A minibinder against an IraD/Gp25-like protein

A histidine on one helix of the target lay amid histidine, phenylalanine and isoleucine side chains from the binder, its ring offering both a flat surface and nitrogens for hydrogen bonding. The target was an IraD/Gp25-like domain-containing protein from the TACK group, and the binder was a 75-residue miniprotein that met it mainly through its third and fourth helices. Every structure and binding outcome described here was computed rather than measured.

Target sequence: MSLKSDLKLKFDEAGADLQVKDGDLQLAHEEENLAQAIVHRLMTDIGELEELGHPDYGSRLYDLLGQPNTEETRGLARTYVLEALSREPRIKEIVSVTVTPNSLDMNRIDIEIIVVPVGKRRPLTVFYSMLLEVV

Starting binder: GITEAQERRLMAGPLMRRQFARVKAEHGDEFTEAEIANILFHASENVPPSADEDTAREIVEHFLRIYSRQKAMNQ

The predicted pose of the binder on its target:
């Protein structure tokens, strides 16, 4: 009994470890994929894909190029991020969007995005940073 | 990244398989095969089922440009 149970537990633990590892890989890929998709959506100017069948994909963040890094500009950035993410079907809830000035580059804003993905309990945090300077 | 199952599903269709071959030929010095598969996965989520080759190509090129810009930002 004891020896058989020990061997069975070791085999079950090896199998369980493989399942947990596979499950952890699947969850990491899904979160990484959503984080990447959020960034792709923010980096696309809204309307850019209209002729390709996606008139509402993207964000209005590029309307802020050339604007000073003021509280007003950062408020608009927050609003534009919320608008863009409202159309992302993989997001169940937008917990927060926080826009702060970059401490090292006065022409840069830092955007922290916290969402709850559909089918998940824990939040996903995405960081995005954007130059307001036209280059 | 994408999972092996997601990659197999992506490459099951001839349209994405042709786009993979095209992107590898045109951009293979810039992107690894794993990067190309990832880019195509995200692009394919925005390719309509009835899309012709030119539409699919333009969508793929859009996501290539975004990925390239994202890489540059993270360097």
């Amino acid at each position: 009994m004891s020896l058989k149970s020990d061997l069975k537990l070791k085999f079950d633990e090896a199998g369980a470890d493989l399942q947990v590892k596979d499950g952890d890989l699947q969850l990491a890929h899904e979160e990484e994929n959503l984080a990447q998709a959020i960034v792709h959506r923010l980096m696309t100017d809204i309307g850019e894909l209209e002729e390709l069948g996606h008139p509402d994909y993207g964000s209005r963040l590029y309307d802020l190029l050339g604007q000073p890094n003021t509280e007003e500009t950062r408020g608009l950035a927050r609003t534009y991020v919320l608008e863009a993410l409202s159309r992302e079907p993989r997001i169940k809830e937008i917990v927060s969007v926080t826009v702060t000035p970059n401490s090292l580059d006065m022409n840069r804003i830092d955007i922290e995005i916290i969402v709850v993905p559909v089918g998940k309990r824990r939040p996903l945090t995405v960081f995005y940073s954007m130059l307001l300077e036209v280059v | 990244g994408i999972t092996e199952a997601q990659e197999r599903r992506l490459m099951a269709g001839p349209l994405m398989r042709r786009q993979f071959a095209r992107v590898k030929a045109e951009h293979g010095d810039e992107f690894t095969e794993a990067e190309i598969a990832n880019i195509l996965f995200h692009a394919s989520e925005n390719v309509p089922p009835s899309a012709d080759e030119d539409t699919a190509r333009e969508i793929v090129e859009h996501f290539l440009r975004i990925y390239s810009r994202q890489k540059a930002m993270n360097q």

Each trial mutated the working design, the best binder up to that point. The first, N38L+I66F, replaced binder Asn38, which grazed target Asn33, and binder Ile66, which rested on the target's central histidine, His40, and on Met43. The predicted loss was large, and no reliable binding geometry emerged. Removing a polar group or crowding in a ring could have been responsible.

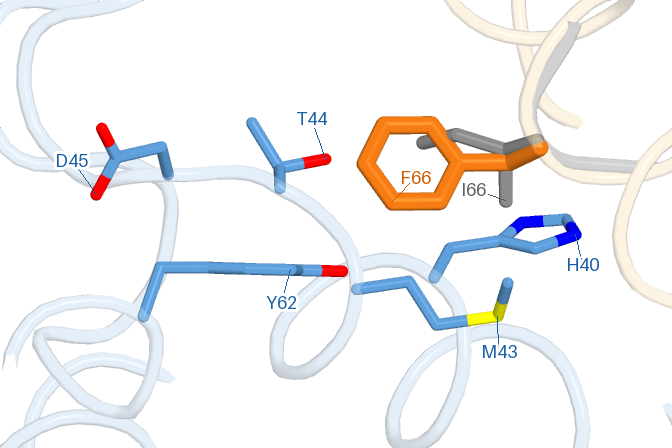
I66F laid onto the earlier pose, with the old side chain gray, the new one orange and target residues, including His40 and Met43, blue. In every panel, a dashed line is a polar contact in that particular model; the description keeps to bonds found in a majority of the models.

E58D shortened a glutamate in the binder's fourth helix that lay against target Leu52. Predicted binding was essentially unchanged, and the mutation was not kept. Aspartate still reached Leu52, suggesting that this contact did not need the extra length.

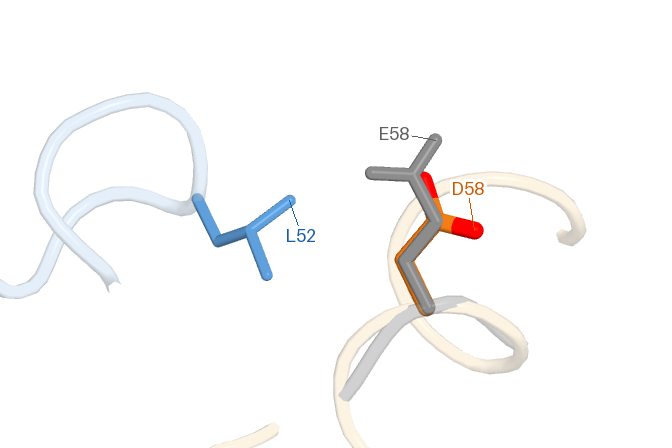
E58D beside target Leu52.

R69K+Q70H changed neighbors that both touched target Met43; the arginine also hydrogen-bonded to its backbone, and the glutamine to target Gln36. By the model, the variant was far less likely to bind. It found no dependable placement, so the effects of the two mutations could not be separated.

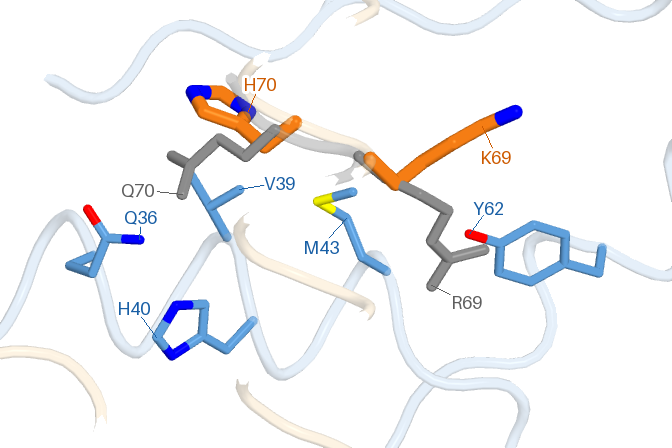
R69K+Q70H laid onto the earlier pose, near target Gln36, Val39 and Met43.

Y67H replaced a fourth-helix tyrosine that only brushed target Gln36. The mutation was predicted to diminish binding, and the binder's position became uncertain. So faint an original contact did not explain the loss.

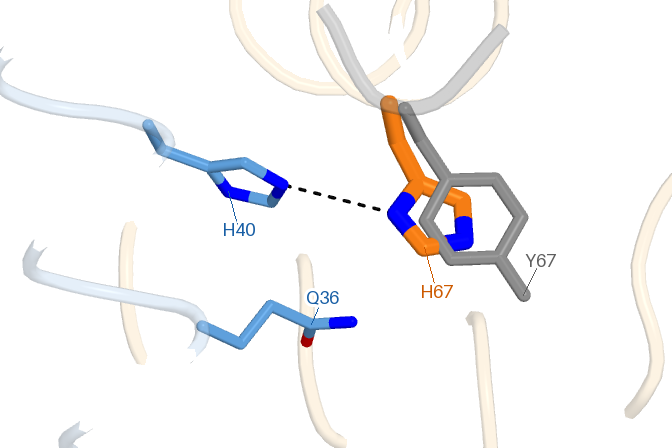
Y67H with target Gln36 and His40.

T3S removed a methyl group from a threonine in the binder's N-terminal loop that leaned on target His29. The modelled interface improved, and Ser3 entered the working design. Serine touched the same histidine, so the contacts gave no clear reason for the gain.

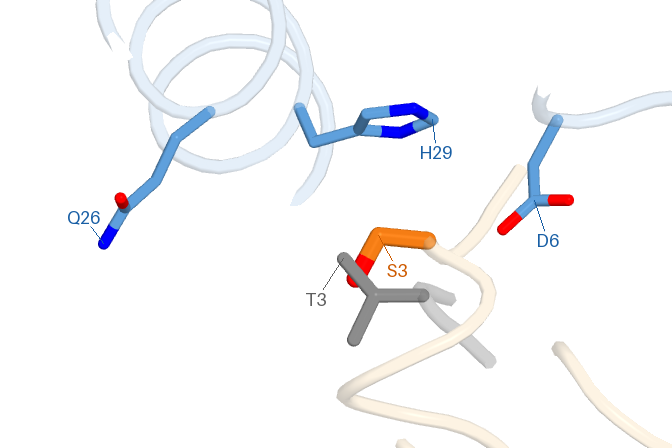
T3S near target Asp6, Gln26 and His29.

F63T exchanged a fourth-helix phenylalanine, seated against target His40 and Tyr57, for a small polar residue. A large predicted loss followed, with no trustworthy arrangement of the complex. Threonine probably lacked the reach and broad nonpolar face needed to cover those rings.

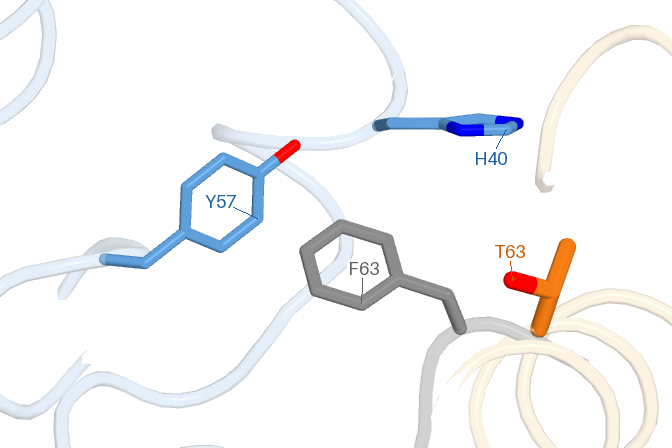
F63T with target His40 and Tyr57.

E45D+I66L altered a third-helix glutamate, by then only just reaching target Arg90, and the isoleucine lying on target His40. The pair was predicted to boost binding and was carried forward. Binder Asp45 formed a salt bridge with Arg90, while binder Leu66 met both His40 and Met43 of the target. A better-placed charge, a better-fitting nonpolar shape or both may have helped.

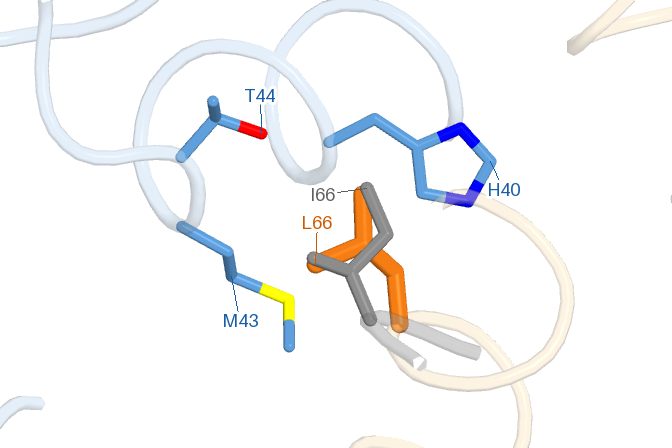
I66L among target His40, Met43 and Thr44.

E4Y+E33H replaced glutamates in the binder's first and third helices, neither in lasting contact with the target. The modelled interface deteriorated sharply, leaving no credible docking position. Direct contacts did not account for this result.

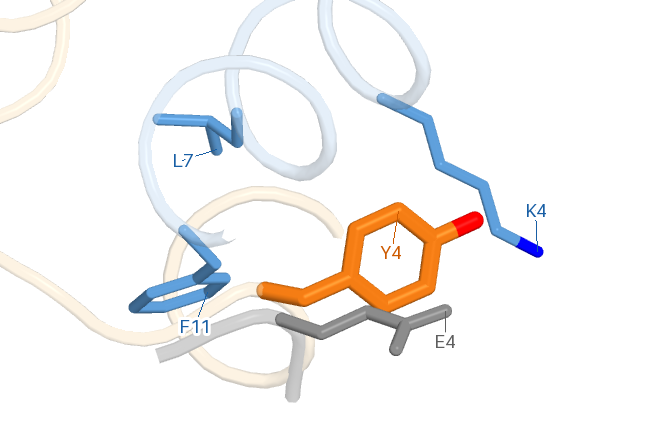
E4Y laid onto the earlier pose, near target Lys4, Leu7 and Phe11.

E33R changed only the second of those glutamates, reversing its charge. The variant was about as likely to bind, by the model, and was set aside. Arginine also made no persistent contact, as would be expected outside the interface.

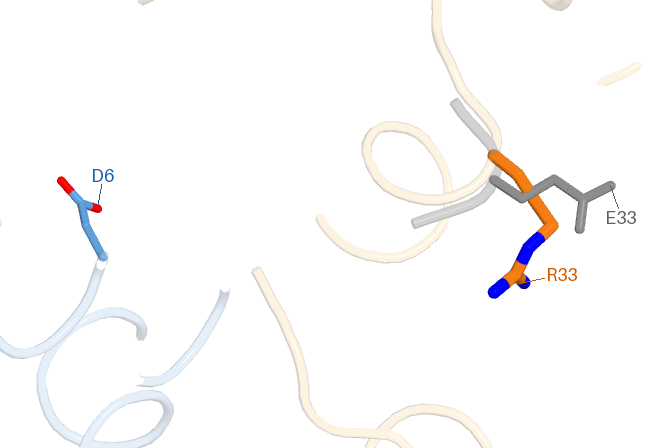
E33R with target Asp6.

I59Y put an aromatic ring where a fourth-helix isoleucine nestled against target Leu52. This was predicted to diminish binding greatly, and the binder could not be placed with confidence. Tyrosine was probably too bulky or too polar for a close aliphatic contact.

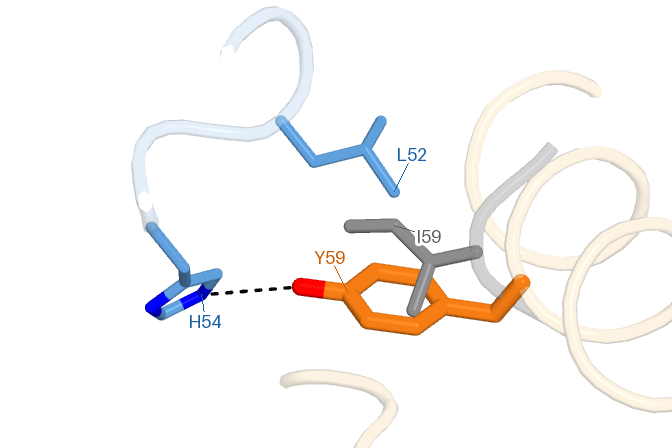
I59Y beside target Leu52 and His54.

F41M replaced the third-helix phenylalanine that covered target Asn33. The result was a predicted loss. Methionine still touched Asn33, but the binder shifted, and its Gly1 lost backbone hydrogen bonds to target Glu32 and Asn33. The rigid ring may have held this end of the interface in register better than a flexible chain could.

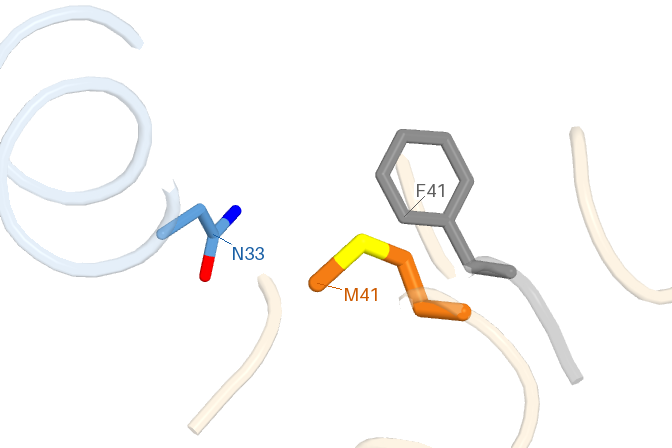
F41M next to target Asn33.

N46L changed a third-helix asparagine that lay against target His54 and hydrogen-bonded to it through both backbone and side chain. By the model, the variant was more likely to bind, and it became the working design. Leucine kept the backbone bond and spanned target His54 and Tyr57. Covering these rings with a nonpolar group apparently outweighed losing the side-chain bond, along with binder Gly1's bond to target Asn33 and binder Phe63's contact with Tyr57.

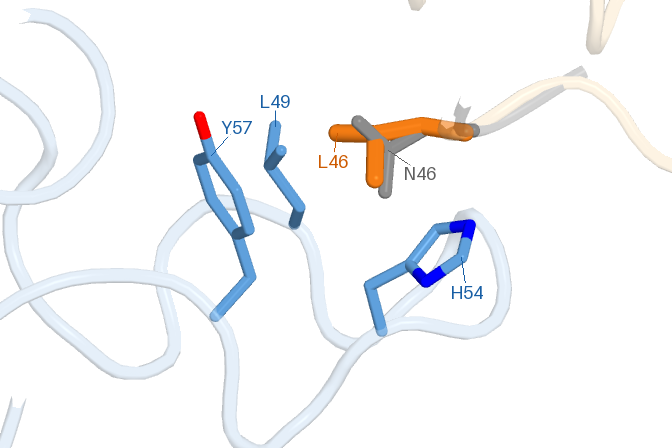
N46L among target Leu49, His54 and Tyr57.

G1M+H42D altered the terminal glycine, whose backbone bonded to target His29, and a third-helix histidine set against target Asn33, Gln36 and His40. There was no clear predicted gain or loss, so the working design stood. Binder Met1 added a backbone bond to target Glu32, and binder Asp42 hydrogen-bonded to Gln36 and His40. Binder Phe63, Tyr67 and Gln70 also gained contacts, while Arg69 lost its bond to the target backbone. The new polar interactions may have merely replaced the packing that histidine had supplied.

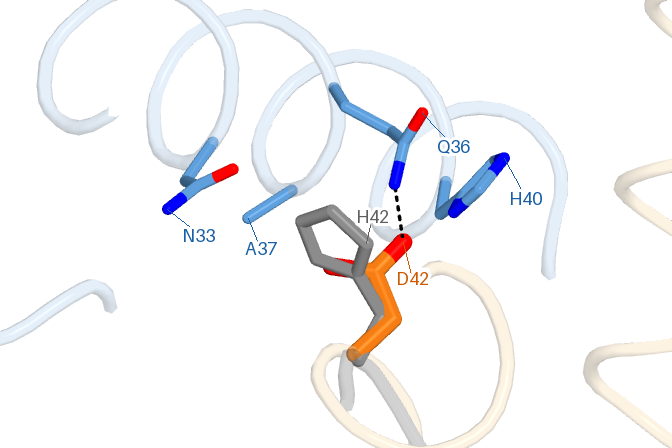
H42D with target Asn33, Gln36, Ala37 and His40.

I2V+F63D trimmed a loop isoleucine that skimmed target His29 and Asn33, and replaced the phenylalanine on target His40 with an acid. The modelled interface deteriorated severely. Valine only grazed His29, aspartate scarcely reached His40, and binder Arg69 lost its bond to the target backbone. New contacts, including a salt bridge from binder Arg65 to target Glu48, did not compensate. Given the result of F63T alone, the missing ring was the likelier cause.

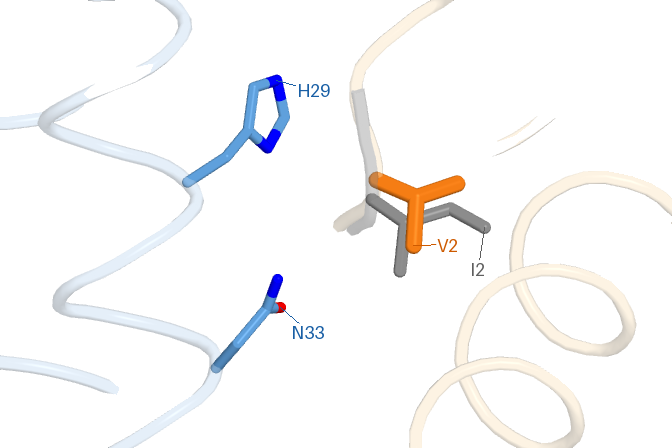
I2V near target His29 and Asn33.

L66W+R69I changed the leucine resting on target His40 and Met43 and the arginine that lay along Met43 and bonded to its backbone. The model rated this variant less likely to bind. Tryptophan kept the leucine's partners and added target Val39, but isoleucine held no steady contact. Either bulk at binder position 66 or lost packing at 69 could have explained the decline.

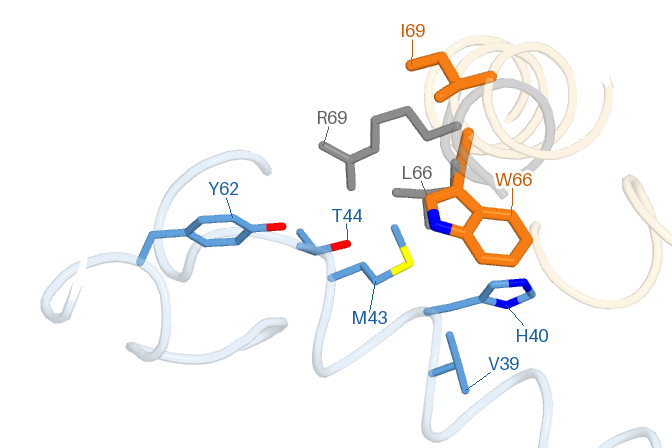
L66W+R69I with target Val39, His40 and Met43.

I2Y enlarged the loop isoleucine at the fringe of target His29 and Asn33. Predicted binding stayed about level, and isoleucine was retained. Tyrosine lightly touched target Gln26 and His29, while the binder moved and its Gly1 and Ser3 let go of His29. The ring seemed to rearrange this edge without providing a firm hold.

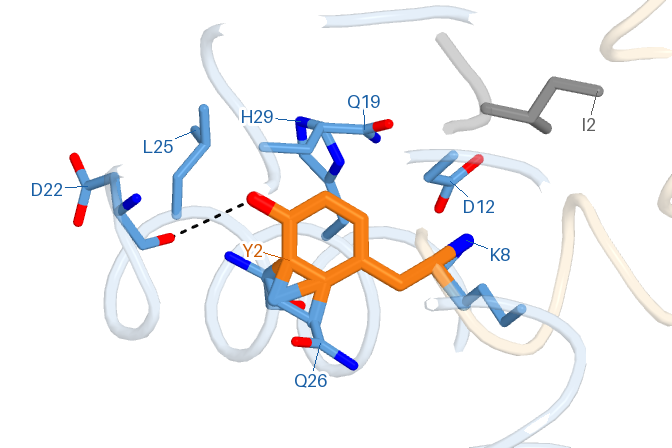
I2Y, with the old binder laid onto the new pose, near target Leu25, Gln26 and His29.

R69W replaced the arginine that touched target Met43 and hydrogen-bonded to its backbone. The modelled interface neither improved nor deteriorated appreciably, and arginine stayed. Tryptophan gave up the bond but still lay on Met43, suggesting that a large side chain's packing could suffice here.

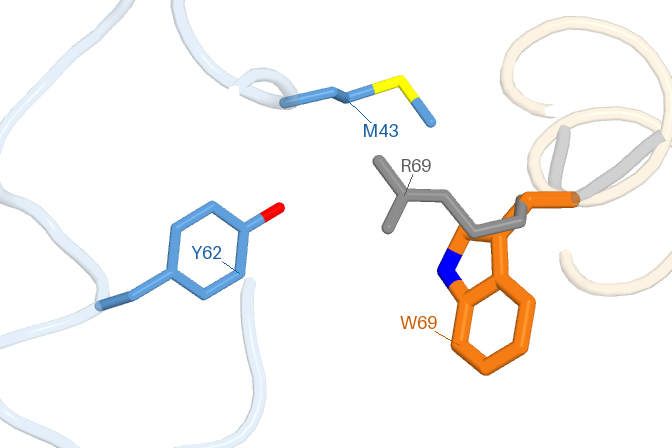
R69W beside target Met43 and Tyr62.

L66A cut back the leucine in contact with target His40 and Met43. It made little difference to predicted binding and was not adopted. Alanine touched only His40, but binder Gly1, His42 and Phe63 gained contacts with target Asn33, Ala37 and Tyr57, respectively. These adjustments may have made up for the smaller side chain.

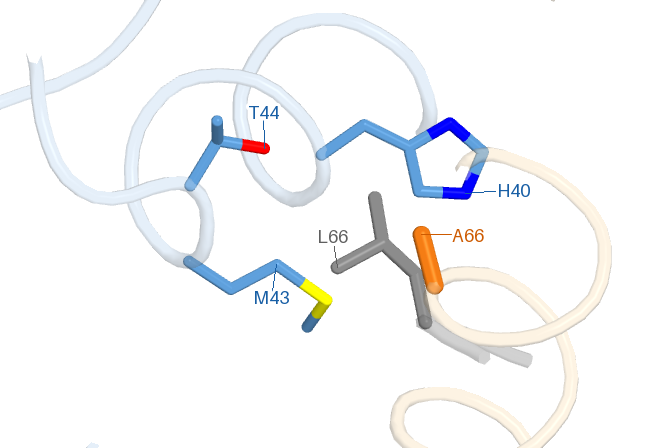
L66A among target His40, Met43 and Thr44.

G13N+E58R changed a loop glycine with no stable target contact and reversed the charge of the glutamate on target Leu52. The pair brought a predicted gain and was kept. Binder Arg58 stayed against Leu52 and formed a salt bridge with target Glu51, while binder Gly1 regained its backbone bond to target Asn33. The new asparagine made no lasting contact, so charge pairing was a plausible reason, although neither mutation was tested alone.

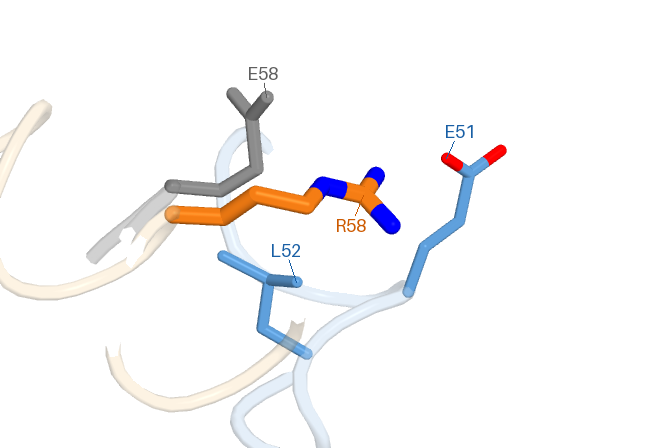
E58R with target Glu51 and Leu52.

The best design overall carried T3S+G13N+E45D+N46L+E58R+I66L. By the model, it was far more likely to bind than the starting binder, and its interface was predicted with confidence.

Final binder: GISEAQERRLMANPLMRRQFARVKAEHGDEFTEAEIANILFHASDLVPPSADEDTARRIVEHFLRLYSRQKAMNQ

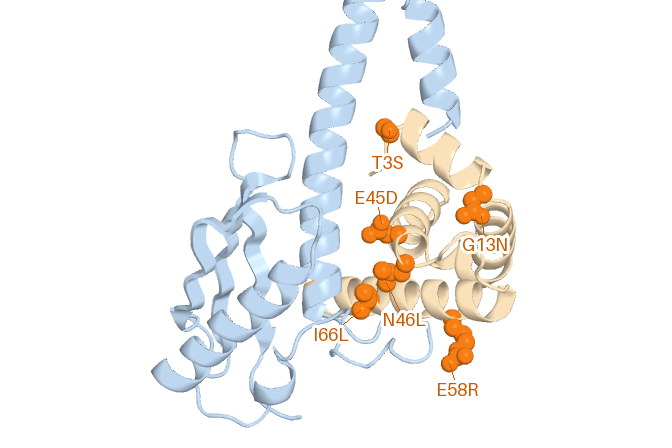
The whole final complex, with the target pale blue, the binder pale orange and side chains that differ from the start as orange spheres.

The predictions favored a binder that enclosed target His40 and Met43 with rings and nonpolar side chains. Binder Phe63 appeared central, joined by Leu66 and His42, and by Tyr67, which in the final complex hydrogen-bonded to target Gln36 and His40. Binder position 66 accepted leucine or alanine, and position 69 took arginine or tryptophan, both long enough to reach Met43 alongside binder Gln70.

Along the target's loops, the favored binder had Leu46 against target His54 and Tyr57, and Ile59 against target Leu52. Complementary charges accompanied them, with binder Asp45 facing target Arg90 and binder Arg58 facing target Glu51, though each arrived with a second mutation. Elsewhere, binder Phe41 covered target Asn33, while the binder's N-terminal backbone and Ser3 held target His29.

The predictions argued against small polar or acidic residues at binder position 63, tyrosine at 59, methionine at 41 and histidine at 67. Aromatic residues at 66 also warranted caution, having appeared only in paired mutations with predicted losses. Added contacts did not by themselves ensure a predicted gain: the favored design kept its aromatic core and surrounded it with aliphatic packing and matched charges.